# Design review: a minibinder for 3-deoxy-manno-octulosonate cytidylyltransferase

The target was bacterial 3-deoxy-manno-octulosonate cytidylyltransferase.

Target sequence: MKIIGLIPVRLSSKRLKHKALLKIKNLPMIVHTYRRAKMSRLLDDVIVCIESKKIEKELKKFNVKYIFTSKKHINGTERIAEAAKKIKADIFIDIQGDEPLIDPKNIDSLIKFHKKK

Starting binder: MRILKVSFFYDLPLPPSSDPYYIYDPGDGELIERDPFPLTPEQKEALKRAVRERIEALKRVLPDARVESVLVGQGDDGRALVSITLRIPDDD

A model of the two together, with the target as the first chain:
Amino acid sequence: MKIIGLIPVRLSSKRLKHKALLKIKNLPMIVHTYRRAKMSRLLDDVIVCIESKKIEKELKKFNVKYIFTSKKHINGTERIAEAAKKIKADIFIDIQGDEPLIDPKNIDSLIKFHKKK
Amino acid sequence: MRILKVSFFYDLPLPPSSDPYYIYDPGDGELIERDPFPLTPEQKEALKRAVRERIEALKRVLPDARVESVLVGQGDDGRALVSITLRIPDDD
């Protein structure tokens, strides 16, 4: 059984353009989210779902695994649905892209909650 | 057949019970309450609306997916944790 975490990312928000690329301690925010998610003991892999080559350039610098998704998606939920269509796995776990400092213990708890049923 | 589990926190405090509560979807997107929620009618409707909106977003991209279940439980920070399980058909 293969369990993949999906992190949807978009460049713009009404308050802050390029929020995902803001640096915290010299790393883009999205890189922090990705690396924290990769610390999960229960995920087999983590893939960032992106729409922009600008984000791709940053992710390549930090060896973050990613997949392109349509710019037409209006929310992260639609972006994750497209990614799940393209990636070969048994279970996909939505990891909210707006929690860039997520605790990996919370990711494991989220996966355990999904597995209870 | 593949499984997509979509989760989100909903700003709705639940009592400290650890048992999940269910919103059952019998196919075409109509949400029915399988087990009683410890919520007011307004809270139940708001939660069902939020779940319906997420299902609609998922089905806009995955029109052949079927909602298998919706679970509501308590998250680590006291908010409701909602999990939507969809079955996604493989090629044909």
């Amino acid at each position: 059984m293969k369990i993949i975490g999906l992190i949807p990312v978009r460049l713009s928000s009404k308050r802050l353009k390029h929020k995902a690329l803001l640096k915290i301690k010299n790393l883009p925010m999205i890189v922090h989210t990705y690396r924290r998610a990769k610390m999960s003991r229960l995920l087999d892999d983590v893939i960032v779902c992106i729409e922009s080559k600008k984000i791709e350039k940053e992710l390549k610098k930090f060896n973050v695994k990613y997949i392109f998704t349509s710019k037409k998606h209006i929310n992260g939920t639609e972006r994750i649905a497209e990614a799940a269509k393209k990636i070969k796995a048994d279970i996909f776990i939505d990891i909210q892209g707006d929690e860039p400092l997520i605790d990996p213990k919370n990711i494991d708890s989220l996966i355990k909650f999904h597995k209870k049923k | 057949m593949r499984i997509l589990k979509v989760s989100f926190f909903y700003d709705l405090p639940l009592p400290p019970s650890s048992d999940p509560y269910y919103i059952y979807d019998p196919g075409d997107g109509e949400l029915i309450e399988r087990d009683p929620f410890p919520l007011t009618p307004e809270q139940k409707e708001a939660l069902k609306r939020a779940v319906r909106e997420r299902i609609e977003a998922l089905k806009r991209v995955l029109p052949d997916a079927r909602v298998e279940s919706v679970l509501v439980g308590q998250g680590d920070d006291g908010r409701a944790l909602v999990s939507i399980t969809l079955r996604i058909p493989d090629d044909d």

All structures and binding effects here are model predictions, and experiments might show something different.

## The strand edge and the neighbouring helix

The first candidate, K5L with R60N, was predicted to bind about as tightly as the parent (the best design so far, here the starting binder). In the binder's first strand, L5 traded lysine's contact with target I91 for I93 and extended the backbone pairing from target F92 to D94. In the binder's helix, N60 gave up a salt bridge to target E78. A gain and a loss may have cancelled, and neither mutation was kept.

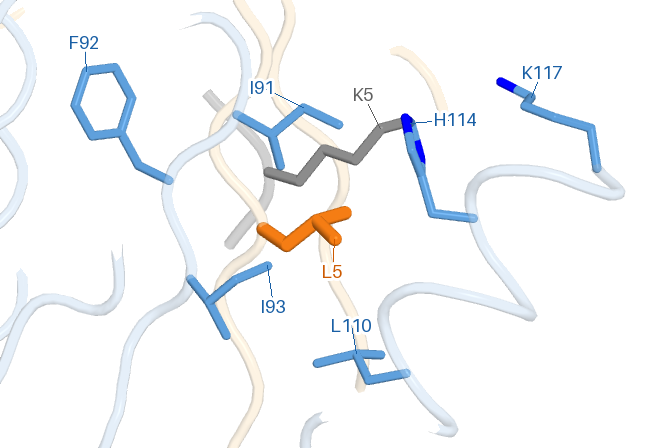
K5L near target I91, F92, I93 and H114, with the old side chain in gray, the new one in orange and target residues in blue. Dashes in these pictures mark polar contacts in a single prediction; the discussion ignores those that don't recur across predictions.

With R2I and A57N, the predicted affinity stayed where it was. The binder's loop residue R2 had hydrogen-bonded to the backbone of target A84, whereas isoleucine lay against target A84, K85 and F92. Binder N57 lost alanine's contact with target T77, and the pose shifted. The exchange of contacts brought no net benefit, so the parent stood.

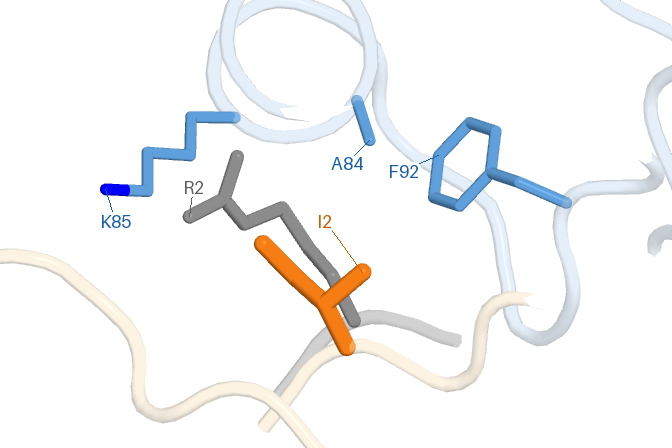
R2I near target A84, K85 and F92, with the old binder laid onto the new pose.

For R2Q, L4W and R54Y, the model expected binding to fall sharply. It could not place this candidate reliably, leaving no new contacts to interpret. In the parent, binder L4 had rested against target A84 and F92, R2 had bonded to target A84, and R54 had only grazed the surface. Tryptophan may have been too bulky beside the paired strands, but the mutations were not separated.

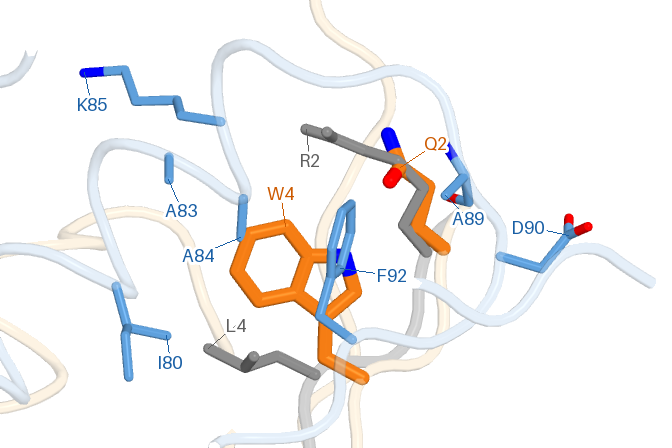
L4W and R2Q near target I80, A84, K85 and F92, with the variant laid onto the earlier design's pose.

The K5I variant was predicted to bind more tightly, and it became the parent. Like leucine before it, isoleucine met target I93 and H114 and paired its backbone with target F92 and D94. A β-branched, nonpolar side chain suits a strand beside a hydrophobic patch, which plausibly outweighed the hydrogen bonds lost at binder S7 and D76. The earlier leucine may have lacked that strand preference, or been masked by R60N.

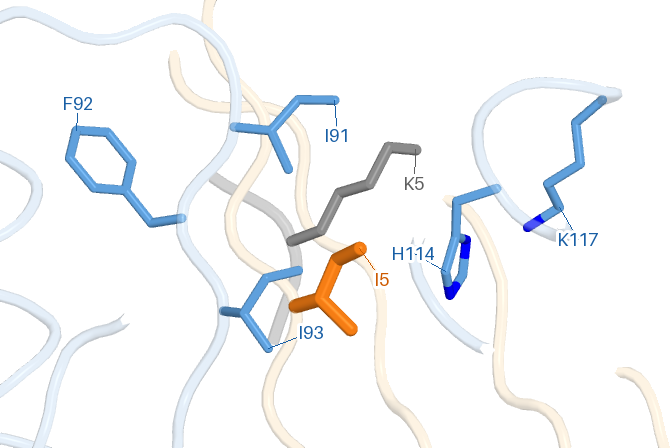
K5I beside target I91, F92, I93 and H114.

## The helical face and its adjoining loops

With F9Y, L71Y and S83D, the modelled affinity did not move. Binder strand positions 9 and 83 stayed at the fringe of target E99 and L110, respectively, while Y71 leaned on target F113 as leucine had. The new polar groups found no partners, and the candidate was set aside.

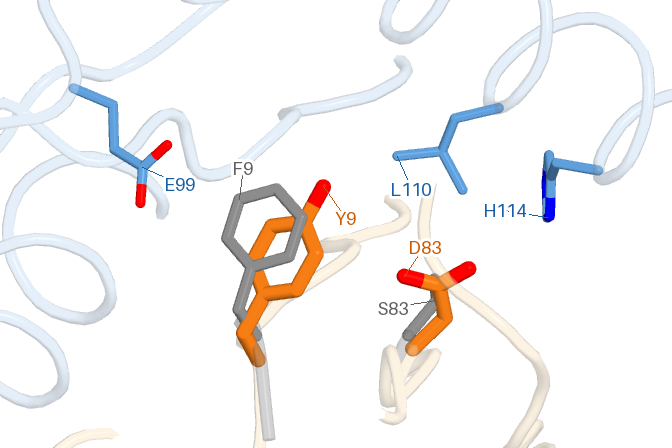
F9Y and S83D near target E99, L110 and H114.

For S7P and D76T, the model expected binding to rise, and both were carried forward. Serine had only skimmed the target, but proline sat against target D94, L101 and L110. In a binder loop, T76 replaced a largely idle aspartate, hydrogen-bonding to target D103 and N106 and touching K105. A neutral hydroxyl probably suited the acidic D103 better than a carboxylate could.

The pose also shifted, drawing binder A57 and L58 off target T77 and bringing binder S18 and D19 to target K116. The gain belonged to the pair of mutations, since neither was tried alone.

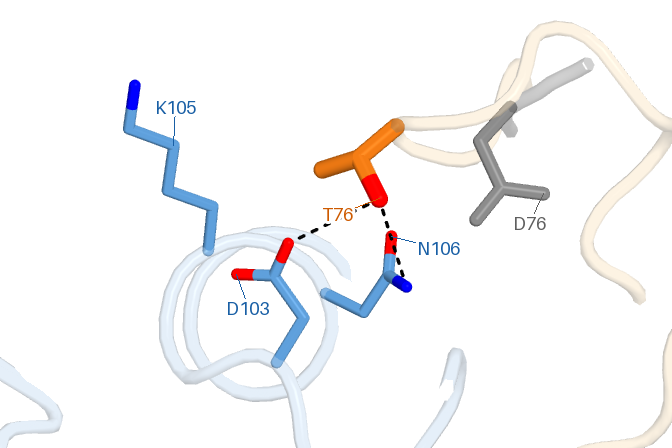
D76T beside target D103, K105 and N106, with the old binder laid onto the new pose.

The candidate carrying L4G and L81Q was predicted to bind far less tightly than the parent. Glycine removed the binder side chain that had covered target I80 and F92. In the binder's fifth strand, L81 had spanned target N106, L110 and F113, whereas glutamine offered only a hydrogen bond to N106. Stripping two hydrophobic anchors at once was the likely cause.

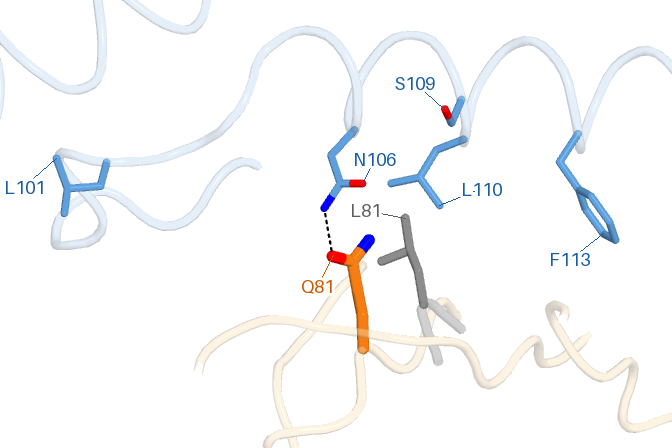
L81Q near target N106, S109, L110 and F113.

With I5Y, L71S and D91K, the predicted affinity fell. Tyrosine retained isoleucine's contacts, reached target L110 and hydrogen-bonded to target H114. However, binder S71 let go of target F113 and K117, and binder K91 lost aspartate's salt bridge to target K85. The pose moved, breaking the links to target K116. Either those losses or tyrosine's bulk could have been responsible.

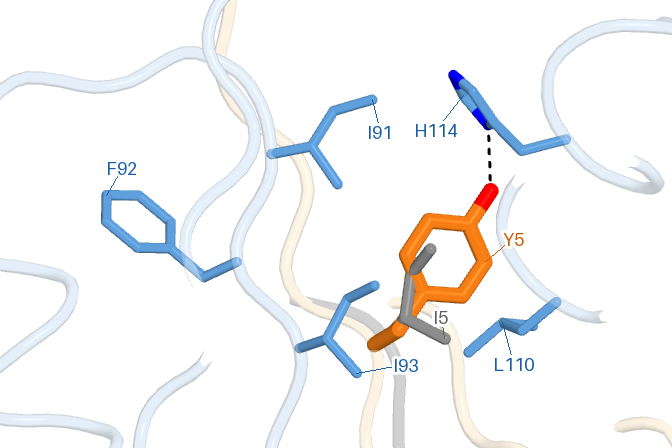
I5Y beside target I91, I93, L110 and H114.

For S18P, T76S and R79Y, the model expected binding to hold, and the parent was retained. Binder S76 preserved the hydrogen bonds to target D103 and N106 with less packing, suggesting that the hydroxyl mattered more than threonine's methyl. Binder P18 lost a backbone hydrogen bond to target K116, though binder P20 settled against that lysine. Binder position 79 went from a marginal contact to none.

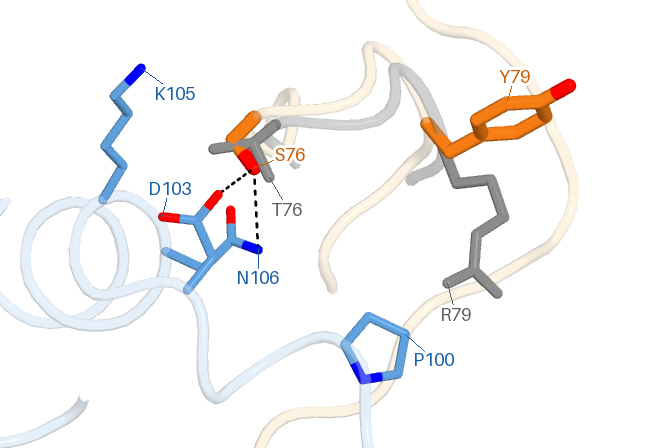
T76S and R79Y near target P100, D103, K105 and N106.

## The rim of the interface

The T85S and D91F variant was predicted to bind about as tightly as the parent, and was not adopted. Binder strand position 85 remained on the margin of target H114 and K117. Phenylalanine at binder 91 abandoned the salt bridge to target K85 without evident cost, so that bridge was probably not the main loss in the candidate containing D91K.

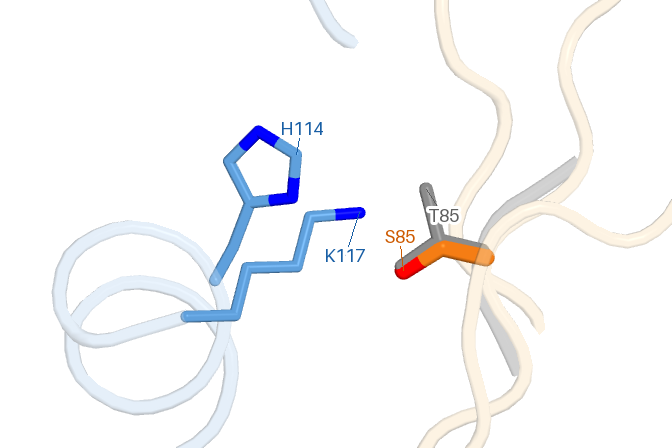
T85S near target H114 and K117.

With P13R, the computed affinity was essentially unchanged. Neither proline nor arginine made a lasting contact from this binder loop, so the added charge had no apparent partner. The parent kept its proline.

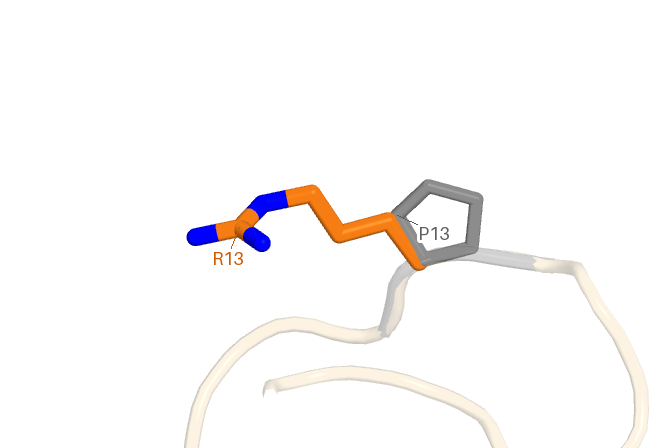
P13R, with no target residue close enough to be drawn.

For V61I and D91L, the model expected binding to stay level. The larger isoleucine in the binder's helix added target N75 to valine's contacts with T77 and E78. Binder L91 still touched target K85 but could not form a salt bridge. These rim positions appeared tolerant, and neither mutation was kept.

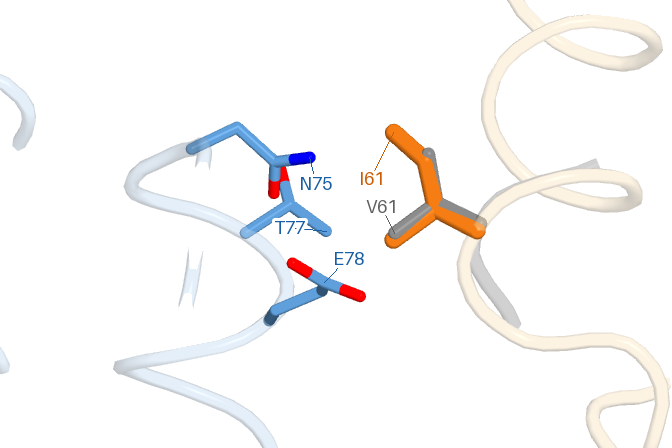
V61I beside target N75, T77 and E78.

## The paired strand and the target's C-terminal stretch

The candidate with I3H, E68W and T76K was predicted to bind less tightly than the parent. Binder H3 maintained the backbone pairing with target D90 and F92, while its side chain moved from target I91 to H114. Binder W68 replaced a salt bridge to target K117 with simple packing. Binder K76 lost all of threonine's contacts, making it the leading suspect: lysine is long for that site and shares the charge of target K105.

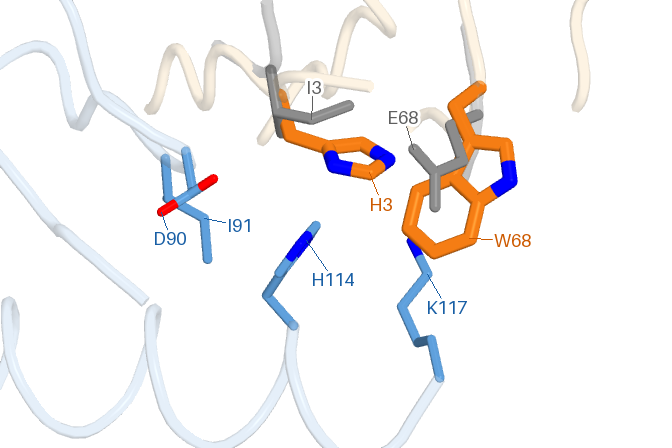
I3H and E68W near target D90, I91, H114 and K117.

With P7S and F9P, the modelled affinity dropped. Restoring serine at binder 7 loosened the contacts with target D94, L101 and L110, and binder P9 lost phenylalanine's hold on target P100 and L101. The pose shifted, returning the binder's helix contacts at A57 and L58 and releasing target K116. This suggested that P7 supported the newer pose, although a proline at 9 could itself have distorted the strand.

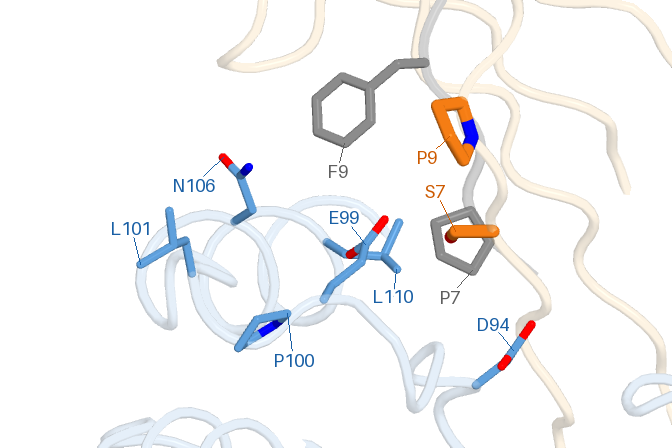
P7S and F9P near target D94, P100, L101 and L110.

For R2K, I3D and I88L, the model expected binding to rise, and this candidate became the parent. Binder R2 had hydrogen-bonded to the backbone of target A84; lysine also reached that of K85 and I87. Its ammonium group plausibly capped the carbonyls exposed where the target helix ends. Binder D3 kept the strand pairing and moved from target I91 to H114, while binder L88 just brushed target A84. Lysine offered the clearest explanation, but was not tested alone.

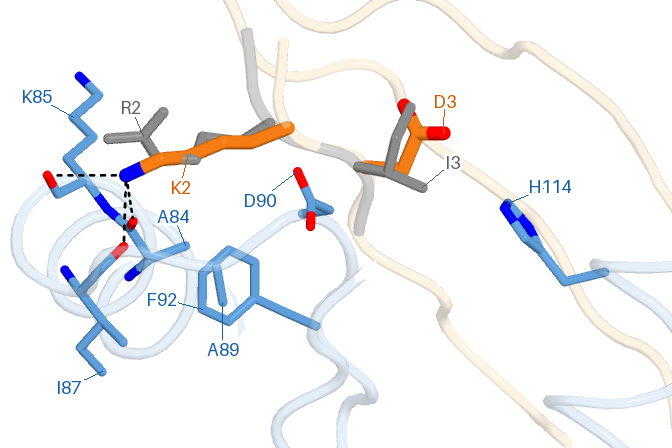
R2K and I3D near target A84, K85, I87, D90, F92 and H114.

The D35Q and L71H variant was predicted to bind more tightly than its parent, and replaced it. Leucine in the binder's fourth strand had lain against target F113 and K117. Histidine kept the F113 contact and added hydrogen bonds to the backbone of target F113 and K116, a plausible use of a ring that can both pack and donate. Binder position 35 made no steady contact before or after, but its neighbour R34 gained a bond to the backbone of target K117, so either mutation may have helped.

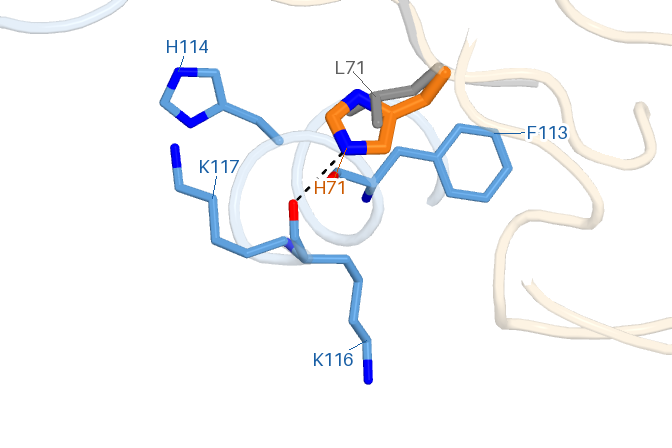
L71H beside target F113, H114, K116 and K117.

With L81Q alone, the predicted affinity fell. Glutamine hydrogen-bonded to the backbone of target N106 and still touched L110, but lost leucine's contact with F113. Binder I5, P20 and R34 also lost contacts. A polar amide appeared to be a poor substitute on this hydrophobic face. The steeper fall alongside L4G suggested a contribution from binder L4 too, though the parents differed.

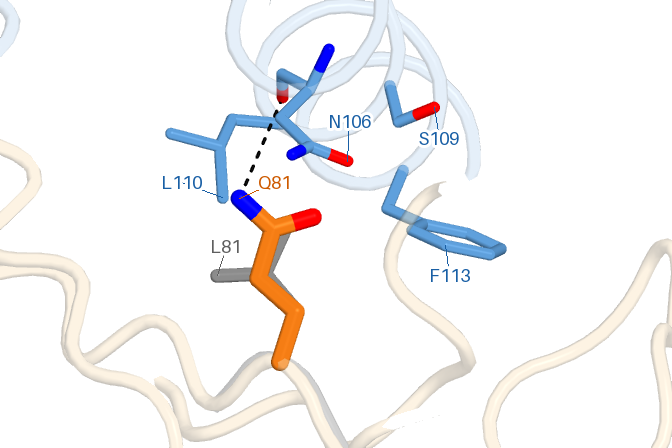
L81Q beside target N106, S109, L110 and F113.

For F9N, R54Q and H71E, the model expected binding to hold, so the parent stayed. Binder N9 gave up phenylalanine's contact with target N106, and binder position 54 remained out of contact. Binder E71 still lay against target F113, but the hydrogen bonds from histidine and from binder R34 disappeared. The contacts did not explain why this cost nothing, which cautioned against treating those bonds as essential.

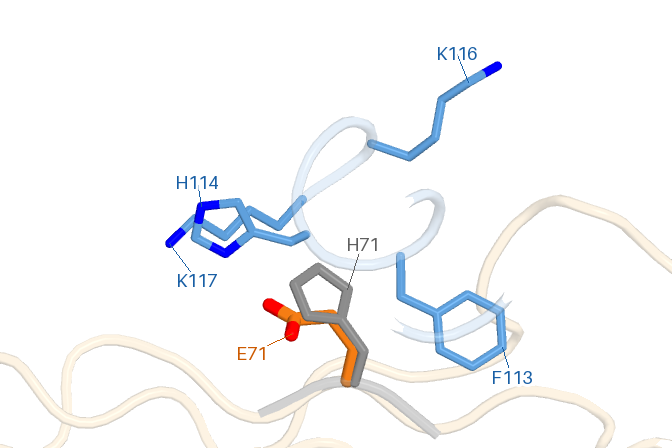
H71E beside target F113, H114, K116 and K117.

## The final complex and the target's preferences

The best design carried R2K, I3D, K5I, S7P, D35Q, L71H, D76T and I88L. It was predicted to bind far more tightly than the starting binder, with a confidently modelled interface.

Final binder: MKDLIVPFFYDLPLPPSSDPYYIYDPGDGELIERQPFPLTPEQKEALKRAVRERIEALKRVLPDARVESVHVGQGTDGRALVSITLRLPDDD

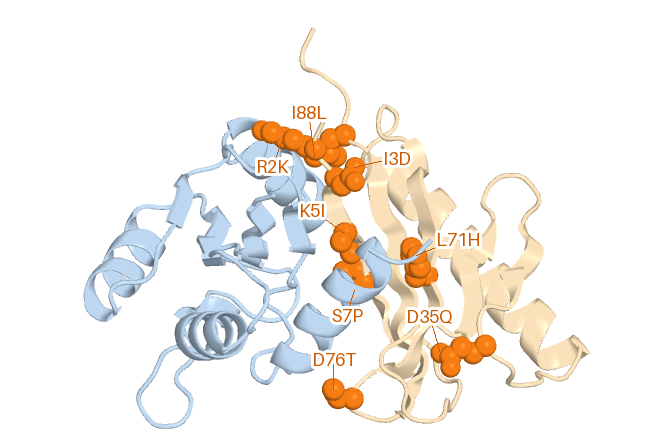
The whole final complex, with the target in pale blue, the binder in pale orange and the side chains that differ from the start as orange spheres.

The predictions favored a binder strand paired with target D90, F92 and D94 and flanked by compact hydrophobic side chains. Binder L4 covered target I80 and F92, I5 met target I91, I93, L110 and H114, and P7 lay against target D94 and L110. Binder L81 completed this core against target L110 and F113. Single mutations supported isoleucine over lysine at 5 and leucine over glutamine at 81; the other preferences were inferred from combinations.

Around that core, the model favored lysine at binder 2 for the helix end near target A84, and a small hydroxyl side chain at binder 76 for target D103 and N106. Binder 71 appeared to need enough length to reach target F113, with histidine in the best design and tyrosine or glutamate tolerated. Binder positions 13, 61, 85 and 91 accepted changes with no predicted gain.

The predictions argued against glutamine at binder 81 and, less directly, against glycine or tryptophan at 4, lysine at 76, serine at 71, tyrosine at 5, and serine at 7 combined with proline at 9. Added polar contacts were best placed at the edges, with the hydrophobic centre left intact.